# Mutating a minibinder against a Sphingomonadaceae host attachment protein

The target was a host attachment protein from Sphingomonadaceae, or possibly one domain of it. Its site comprised an exposed helix and nearby parts of a second helix, a strand and a long loop.

Target sequence: MRLPHDCLILVADGRKMLLLRNEGTSDDPSLVVDYGLEQPNPADRDQKSDARDQRPTVGSPGQASTGEVDYHRQAEDDFAREAAAYLNALALRNALTRLIVIAPPRTLGELRRHYHREVSARLVVEIAKTMTGQPTNAIARFLVAQEEVG

Starting minibinder, 93 residues: SEEEERAARAYRRVLERFARLLAPILEPGEVARFRDVLDPRGRPVYDVVMLVFERPDGPRSPPVAIRLDDSDAEFLAEAREALEDWREELRRQ

All structures and effects on binding described here came from a model's assessment of the interface, with nothing measured in a laboratory.

In the starting design, binder Val37, Val48, Met50, Pro63 and Ala65 covered the helix face around target Ala85 and Ala89. Salt bridges flanked this patch, joining binder Arg35 to target Glu82 and binder Asp47 to target Arg93. Each candidate was made by mutating the baseline, meaning the best binder so far, and was then compared with it.

## Candidate 1: P63V/A65I

P63V/A65I came out far behind in the prediction. In the baseline, the binder's loop residue Pro63 rested against target Glu82 and Ala85, while Ala65 in its third strand met target Asn88 and Ala89. The candidate could not be placed reliably on the target. Branched side chains may have crowded the helix, although this pair alone could not separate their effects.

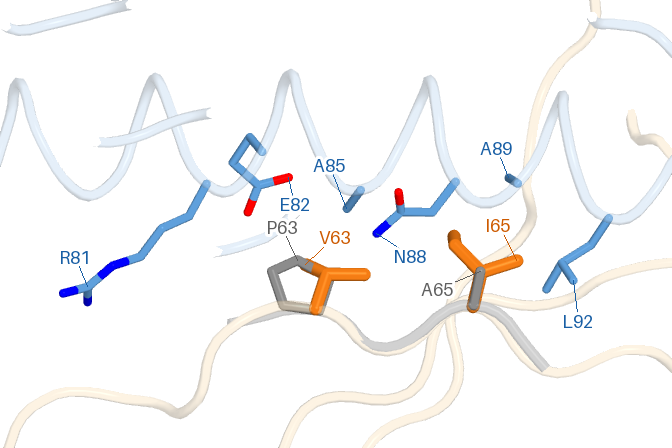
P63V/A65I laid onto the baseline pose, with old side chains in gray, new ones in orange and target residues, including Glu82, Ala85, Asn88 and Ala89, in blue. Each close-up shows one of several predicted models, with close polar atoms joined by dashes; the description keeps to bonds found in a majority of the models.

## Candidate 2: R35P

With R35P, predicted binding was greatly reduced. Arg35, in the binder's first strand, had supplied the salt bridge to target Glu82, and no dependable complex emerged with proline there. Proline removes both the charge and a backbone hydrogen-bond donor, so the strand may have suffered along with the interface.

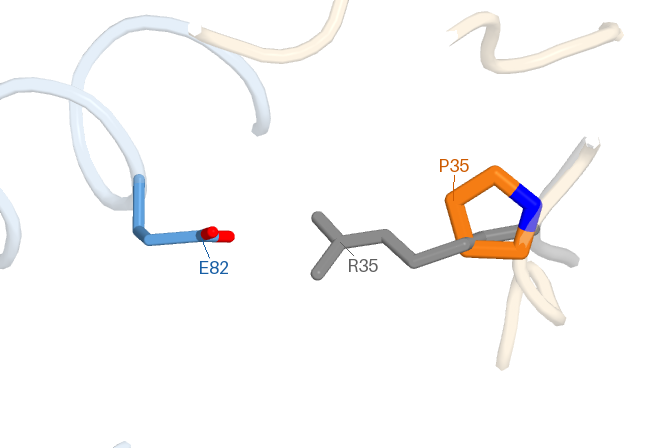
R35P overlaid on the baseline pose beside target Glu82.

## Candidate 3: P59R

P59R improved predicted binding and became the baseline. The binder's loop residue Pro59 had only grazed target Gln74, and the arginine found no consistent partner, but the binder shifted on the target. Releasing proline's backbone constraint may have let the loop settle differently; no direct contact explained the gain.

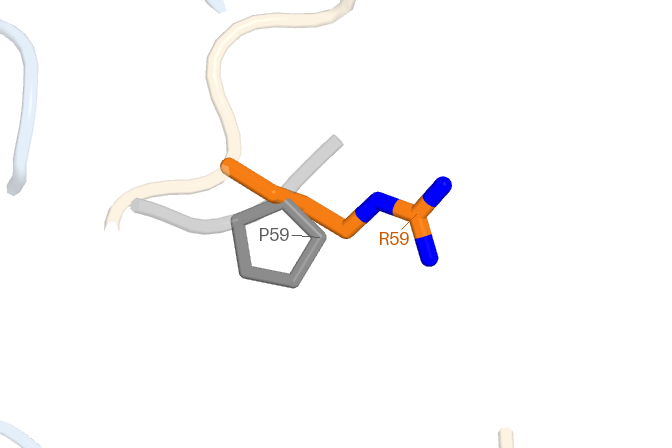
P59R with the old binder laid onto the new pose and no target residue near enough to draw.

## Candidate 4: E16W/V48Q

Predicted binding fell sharply with E16W/V48Q. Glu16, in the binder's first helix, had lightly touched target Pro56, and Val48 in the second strand had packed against target Arg93. The candidate's placement was uncertain. Either the bulky tryptophan or the exchange of a compact nonpolar valine for polar glutamine could have been responsible.

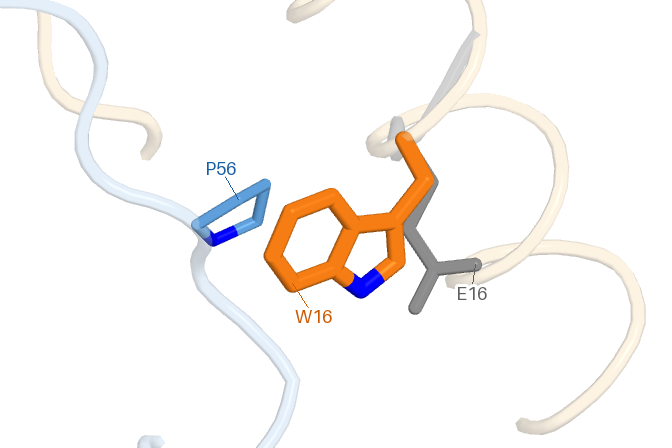
E16W superimposed on the baseline pose near target Pro56.

## Candidate 5: R33Y

R33Y left the candidate far behind the baseline in the prediction. At this position in the binder's first strand, both arginine and tyrosine lay against target Thr57, but the overall pose moved. A rigid ring may have been harder to accommodate beside the target loop than a flexible, charged chain. Keeping a contact did not guarantee keeping the fit.

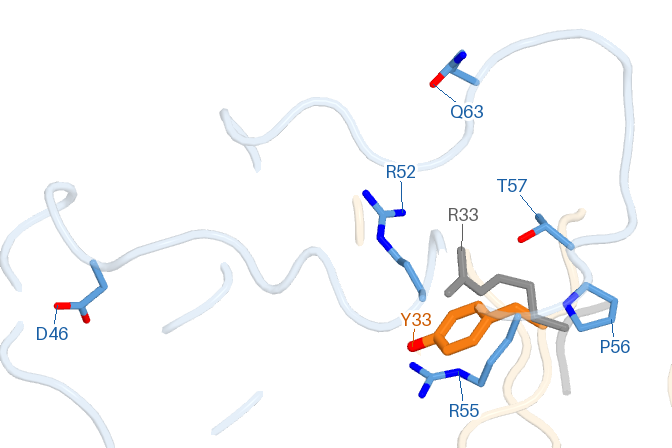
R33Y among target residues including Arg55, Pro56 and Thr57.

## Candidate 6: A19Q/R35K

Together, A19Q and R35K strongly reduced predicted binding. Ala19 in the binder's first helix had sat against target Pro56, and binder Arg35 had paired with target Glu82. Neither replacement held a contact, and the binder changed position. Lysine keeps the charge but lacks arginine's reach and broad hydrogen-bonding tip, while glutamine may have been too large for alanine's place. Either could account for the loss.

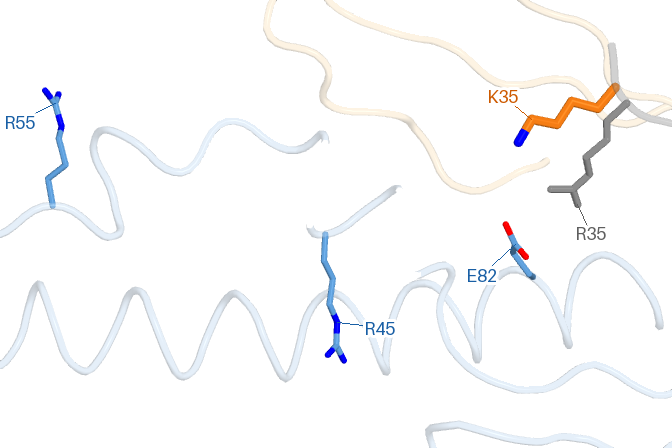
R35K with target Arg45, Arg55 and Glu82.

## Candidate 7: M50Y

The M50Y candidate trailed by a wide margin in the prediction. Met50, in the binder's second strand, had packed against target Ala85. Tyrosine kept that contact, reached target Ala89 and hydrogen-bonded to the Ala85 backbone, while binder Tyr11 gained contact with target Arg55. These additions did not explain the result, a reminder that a richer set of contacts need not make a better design.

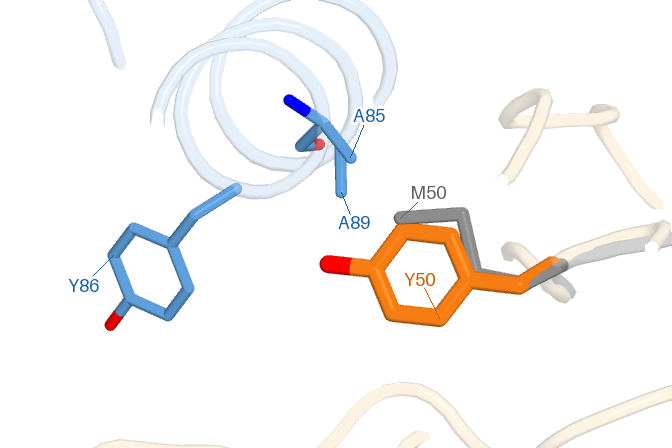
M50Y beside target Ala85, Tyr86 and Ala89.

## Candidate 8: L15P/R35V

L15P/R35V brought a large reduction in predicted binding. Binder Leu15 had leaned on target Pro56, binder Arg35 had bridged to target Glu82, and the candidate had no trustworthy pose. Proline could have disrupted the first helix, and valine cannot form a salt bridge, so both were plausible causes.

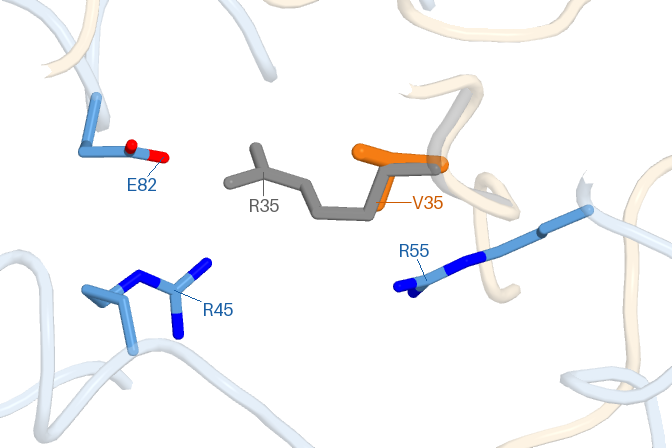
R35V laid onto the baseline pose near target Arg45, Arg55 and Glu82.

## Candidate 9: L15F

For L15F, predicted binding was much reduced. The leucine had packed the binder's first helix against target Pro56, whereas the phenylalanine version could not be positioned with confidence. Both side chains are hydrophobic, which suggested that size and shape mattered here.

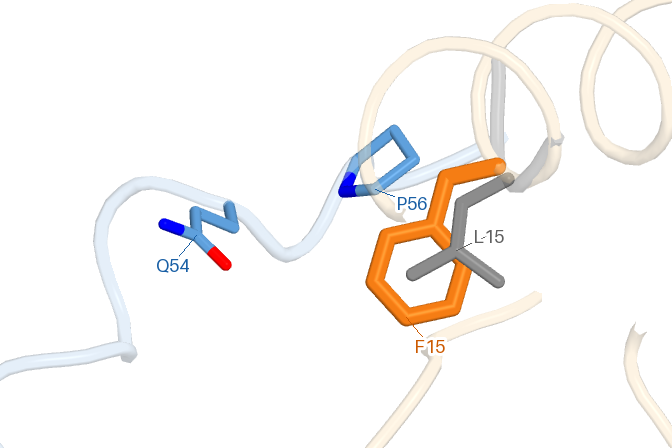
L15F overlaid on the baseline pose beside target Gln54 and Pro56.

## Candidate 10: R55Y

R55Y left predicted binding essentially unchanged and was not kept. Neither arginine nor tyrosine at this binder loop position engaged the target consistently, which may explain the tolerance. The neighboring binder Pro56 gained packing against target Ala64, without evident benefit.

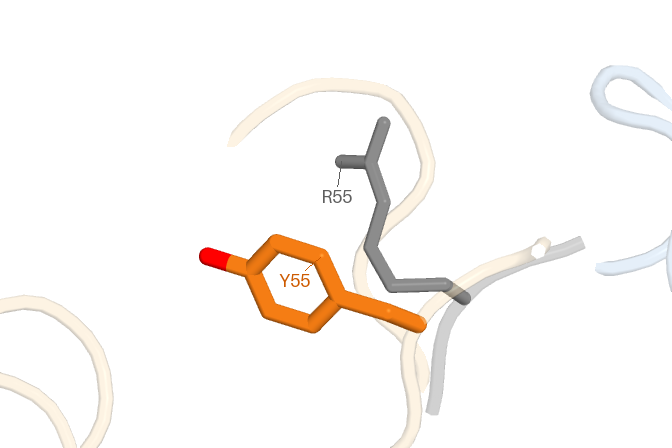
R55Y in the binder, with no target residue close enough to show.

## Candidate 11: D57L

D57L put the candidate far behind in the prediction. The binder's loop residue Asp57 had brushed target Ala64, and leucine brushed target Ser65 instead. Such faint contacts hardly explained the loss. Aspartate often stabilizes turns, so the cost may have arisen within the binder's own loop.

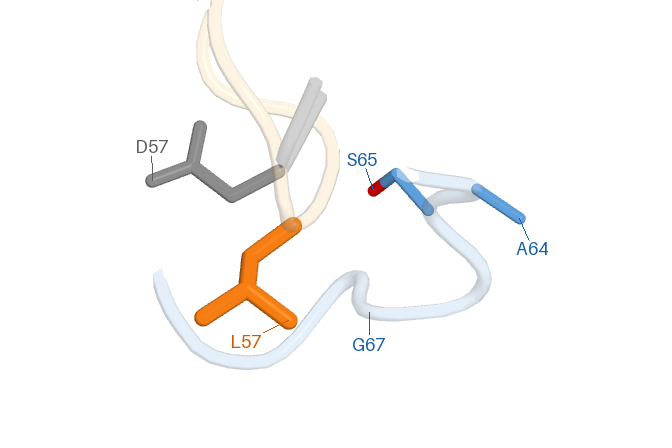
D57L near target Ala64, Ser65 and Gly67.

## Candidate 12: A23M/A65Y

Predicted binding dropped steeply with A23M/A65Y. Ala23 in the binder's first helix had just reached target Val58, while binder Ala65 had fitted against target Asn88 and Ala89. No reliable arrangement was found for the candidate. Both mutations added bulk, and either might have held the proteins apart.

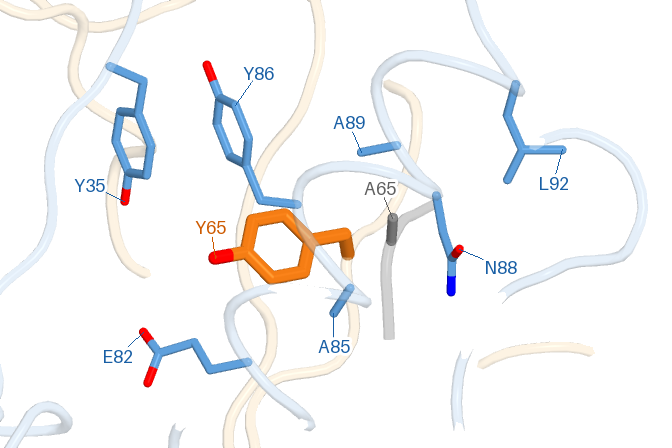
A65Y with target residues including Asn88, Ala89 and Leu92.

## Candidate 13: A65I

On its own, A65I greatly reduced predicted binding. The alanine's fit against target Asn88 and Ala89 gave way to an uncertain pose, this time with no second mutation to blame. Every candidate that enlarged binder position 65 had fared badly, suggesting little room between this strand and the target helix.

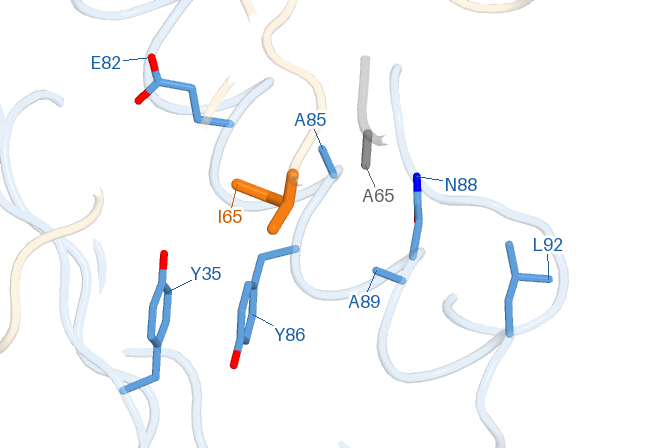
A65I with target residues including Ala85, Asn88 and Ala89.

## Candidate 14: Y46T/P56I

Y46T/P56I came out behind in the prediction. Both positions lay in binder loops. Position 46 had no lasting target contact before or after, and isoleucine lost the light touch of binder Pro56 on target Ala64 and Ser65. Altered loop shape was a possible cause, but the contacts said little.

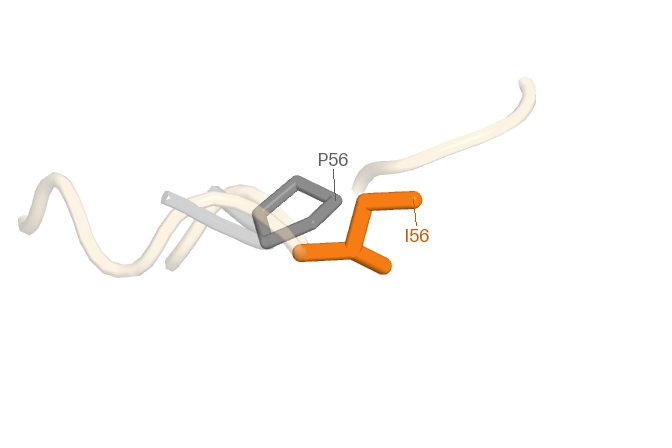
P56I with the old binder laid onto the new pose and no target residue within drawing distance.

## Candidate 15: L22G

With L22G, the candidate fell far behind in the prediction. Leu22 in the binder's first helix had packed against target Val58, and the glycine version gave no convincing complex. Glycine removes the hydrophobic side chain and tends to loosen helices, so both packing and helix stability may have been lost.

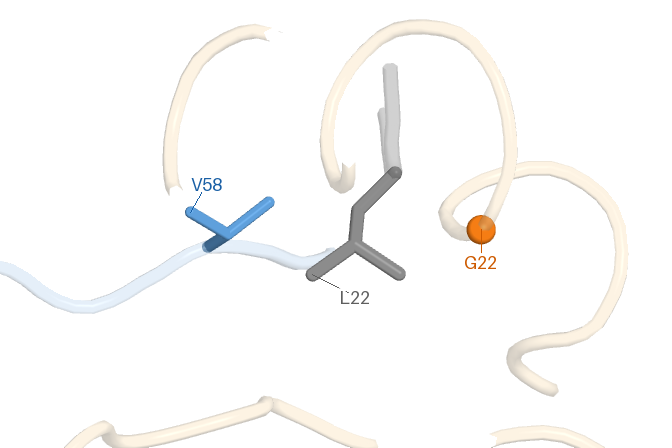
L22G beside target Val58.

## Candidate 16: V31T

V31T came out ahead in the prediction and joined P59R in the baseline. Val31, in the binder's first strand, had skimmed target Thr57, Val58 and Ser60, while threonine showed no persistent contact in this candidate. Threonine keeps valine's strand-friendly branching and adds a hydroxyl that might suit the partly polar target loop, though the contacts did not establish this.

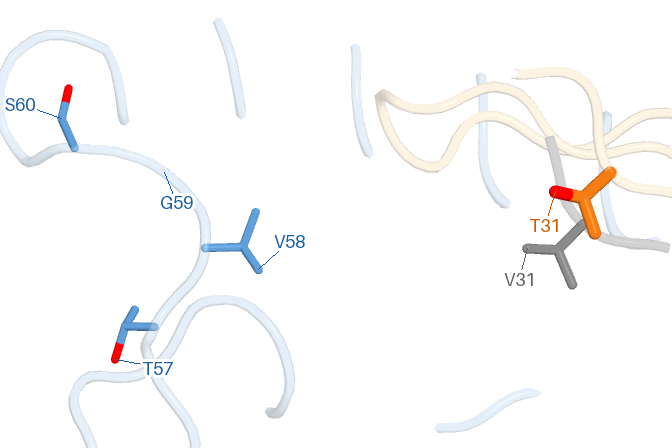
V31T alongside target Thr57, Val58, Gly59 and Ser60.

## Candidate 17: L38P/M50Y

Predicted binding improved with L38P/M50Y, and both mutations were carried forward. The binder's loop residue Leu38 had made a backbone hydrogen bond to target Tyr86, whereas proline packed against that residue. Binder Tyr50 retained methionine's contact with target Ala85 and hydrogen-bonded to the Tyr86 backbone. Elsewhere, binder Pro40 gained packing against target Tyr35, and binder Arg92 approached target Arg113, a potentially repulsive pairing.

M50Y had greatly reduced predicted binding in candidate 7, where its hydrogen bond went to target Ala85. Pro38, the intervening V31T or both may have helped accommodate the ring. L38P was never tried alone, so the gain could only be assigned to the pair.

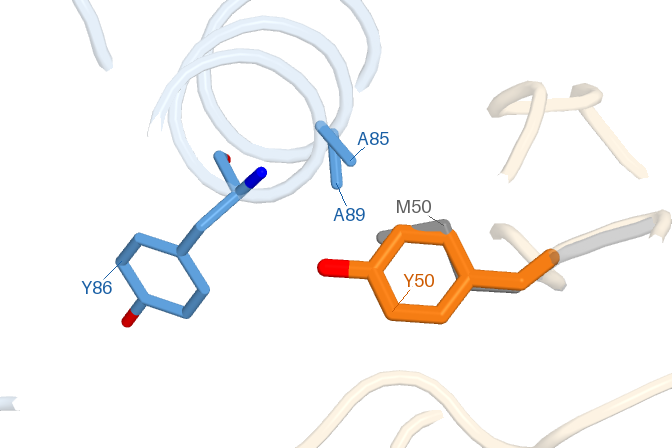
M50Y near target Ala85, Tyr86 and Ala89, with the old binder laid onto the new pose.

## The resulting design: V31T/L38P/M50Y/P59R

Candidate 17 was the best design overall. Its interface was modelled with confidence, and its predicted binding was greatly improved over the start.

Final sequence: SEEEERAARAYRRVLERFARLLAPILEPGETARFRDVPDPRGRPVYDVVYLVFERPDGRRSPPVAIRLDDSDAEFLAEAREALEDWREELRRQ

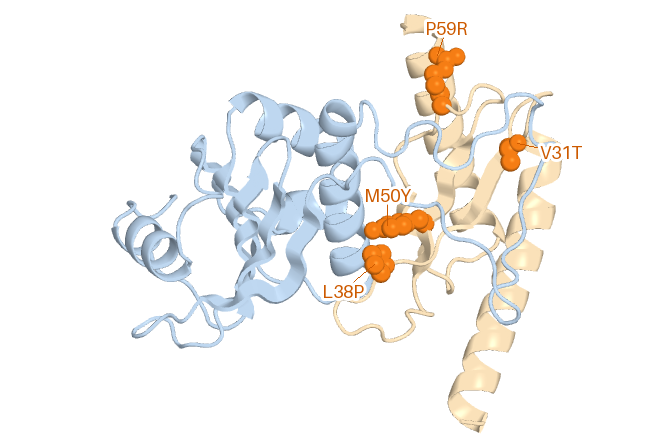
The whole final complex, with the target in pale blue, the binder in pale orange and the side chains changed from the start as orange spheres.

## What this target wants from a binder

Along the target helix, the predictions favored close, largely nonpolar packing over Ala85 and Ala89, supplied by binder Val37, Val48, Tyr50, Pro63 and a small Ala65. Complementary charges bordered that patch, with binder Arg35, Asp47 and Glu89 facing target Glu82, Arg93 and Arg81, respectively. Of those charges, only Arg35 was mutated, and every candidate lacking it fell far behind.

Along the target loop, the favored design set binder Leu15, Ala19 and Phe34 against target Pro56 and kept leucines at positions 22 and 26 near target Val58. Polar contacts completed the final model: binder Thr31 hydrogen-bonded to the backbone of target Ser60, binder Ala32 paired backbones with target Val58, binder Arg33 hydrogen-bonded to target Thr57, and binder Asp36 formed a salt bridge with target Arg55.

The predictions argued against extra bulk at binder position 65, the aromatic replacements tried at 15 and 33, glycine at 22 and leucine at 57. They favored threonine at 31 and arginine at 59, at or beyond the edge of the interface, and favored tyrosine at 50 only in a design that also carried Pro38 and Thr31.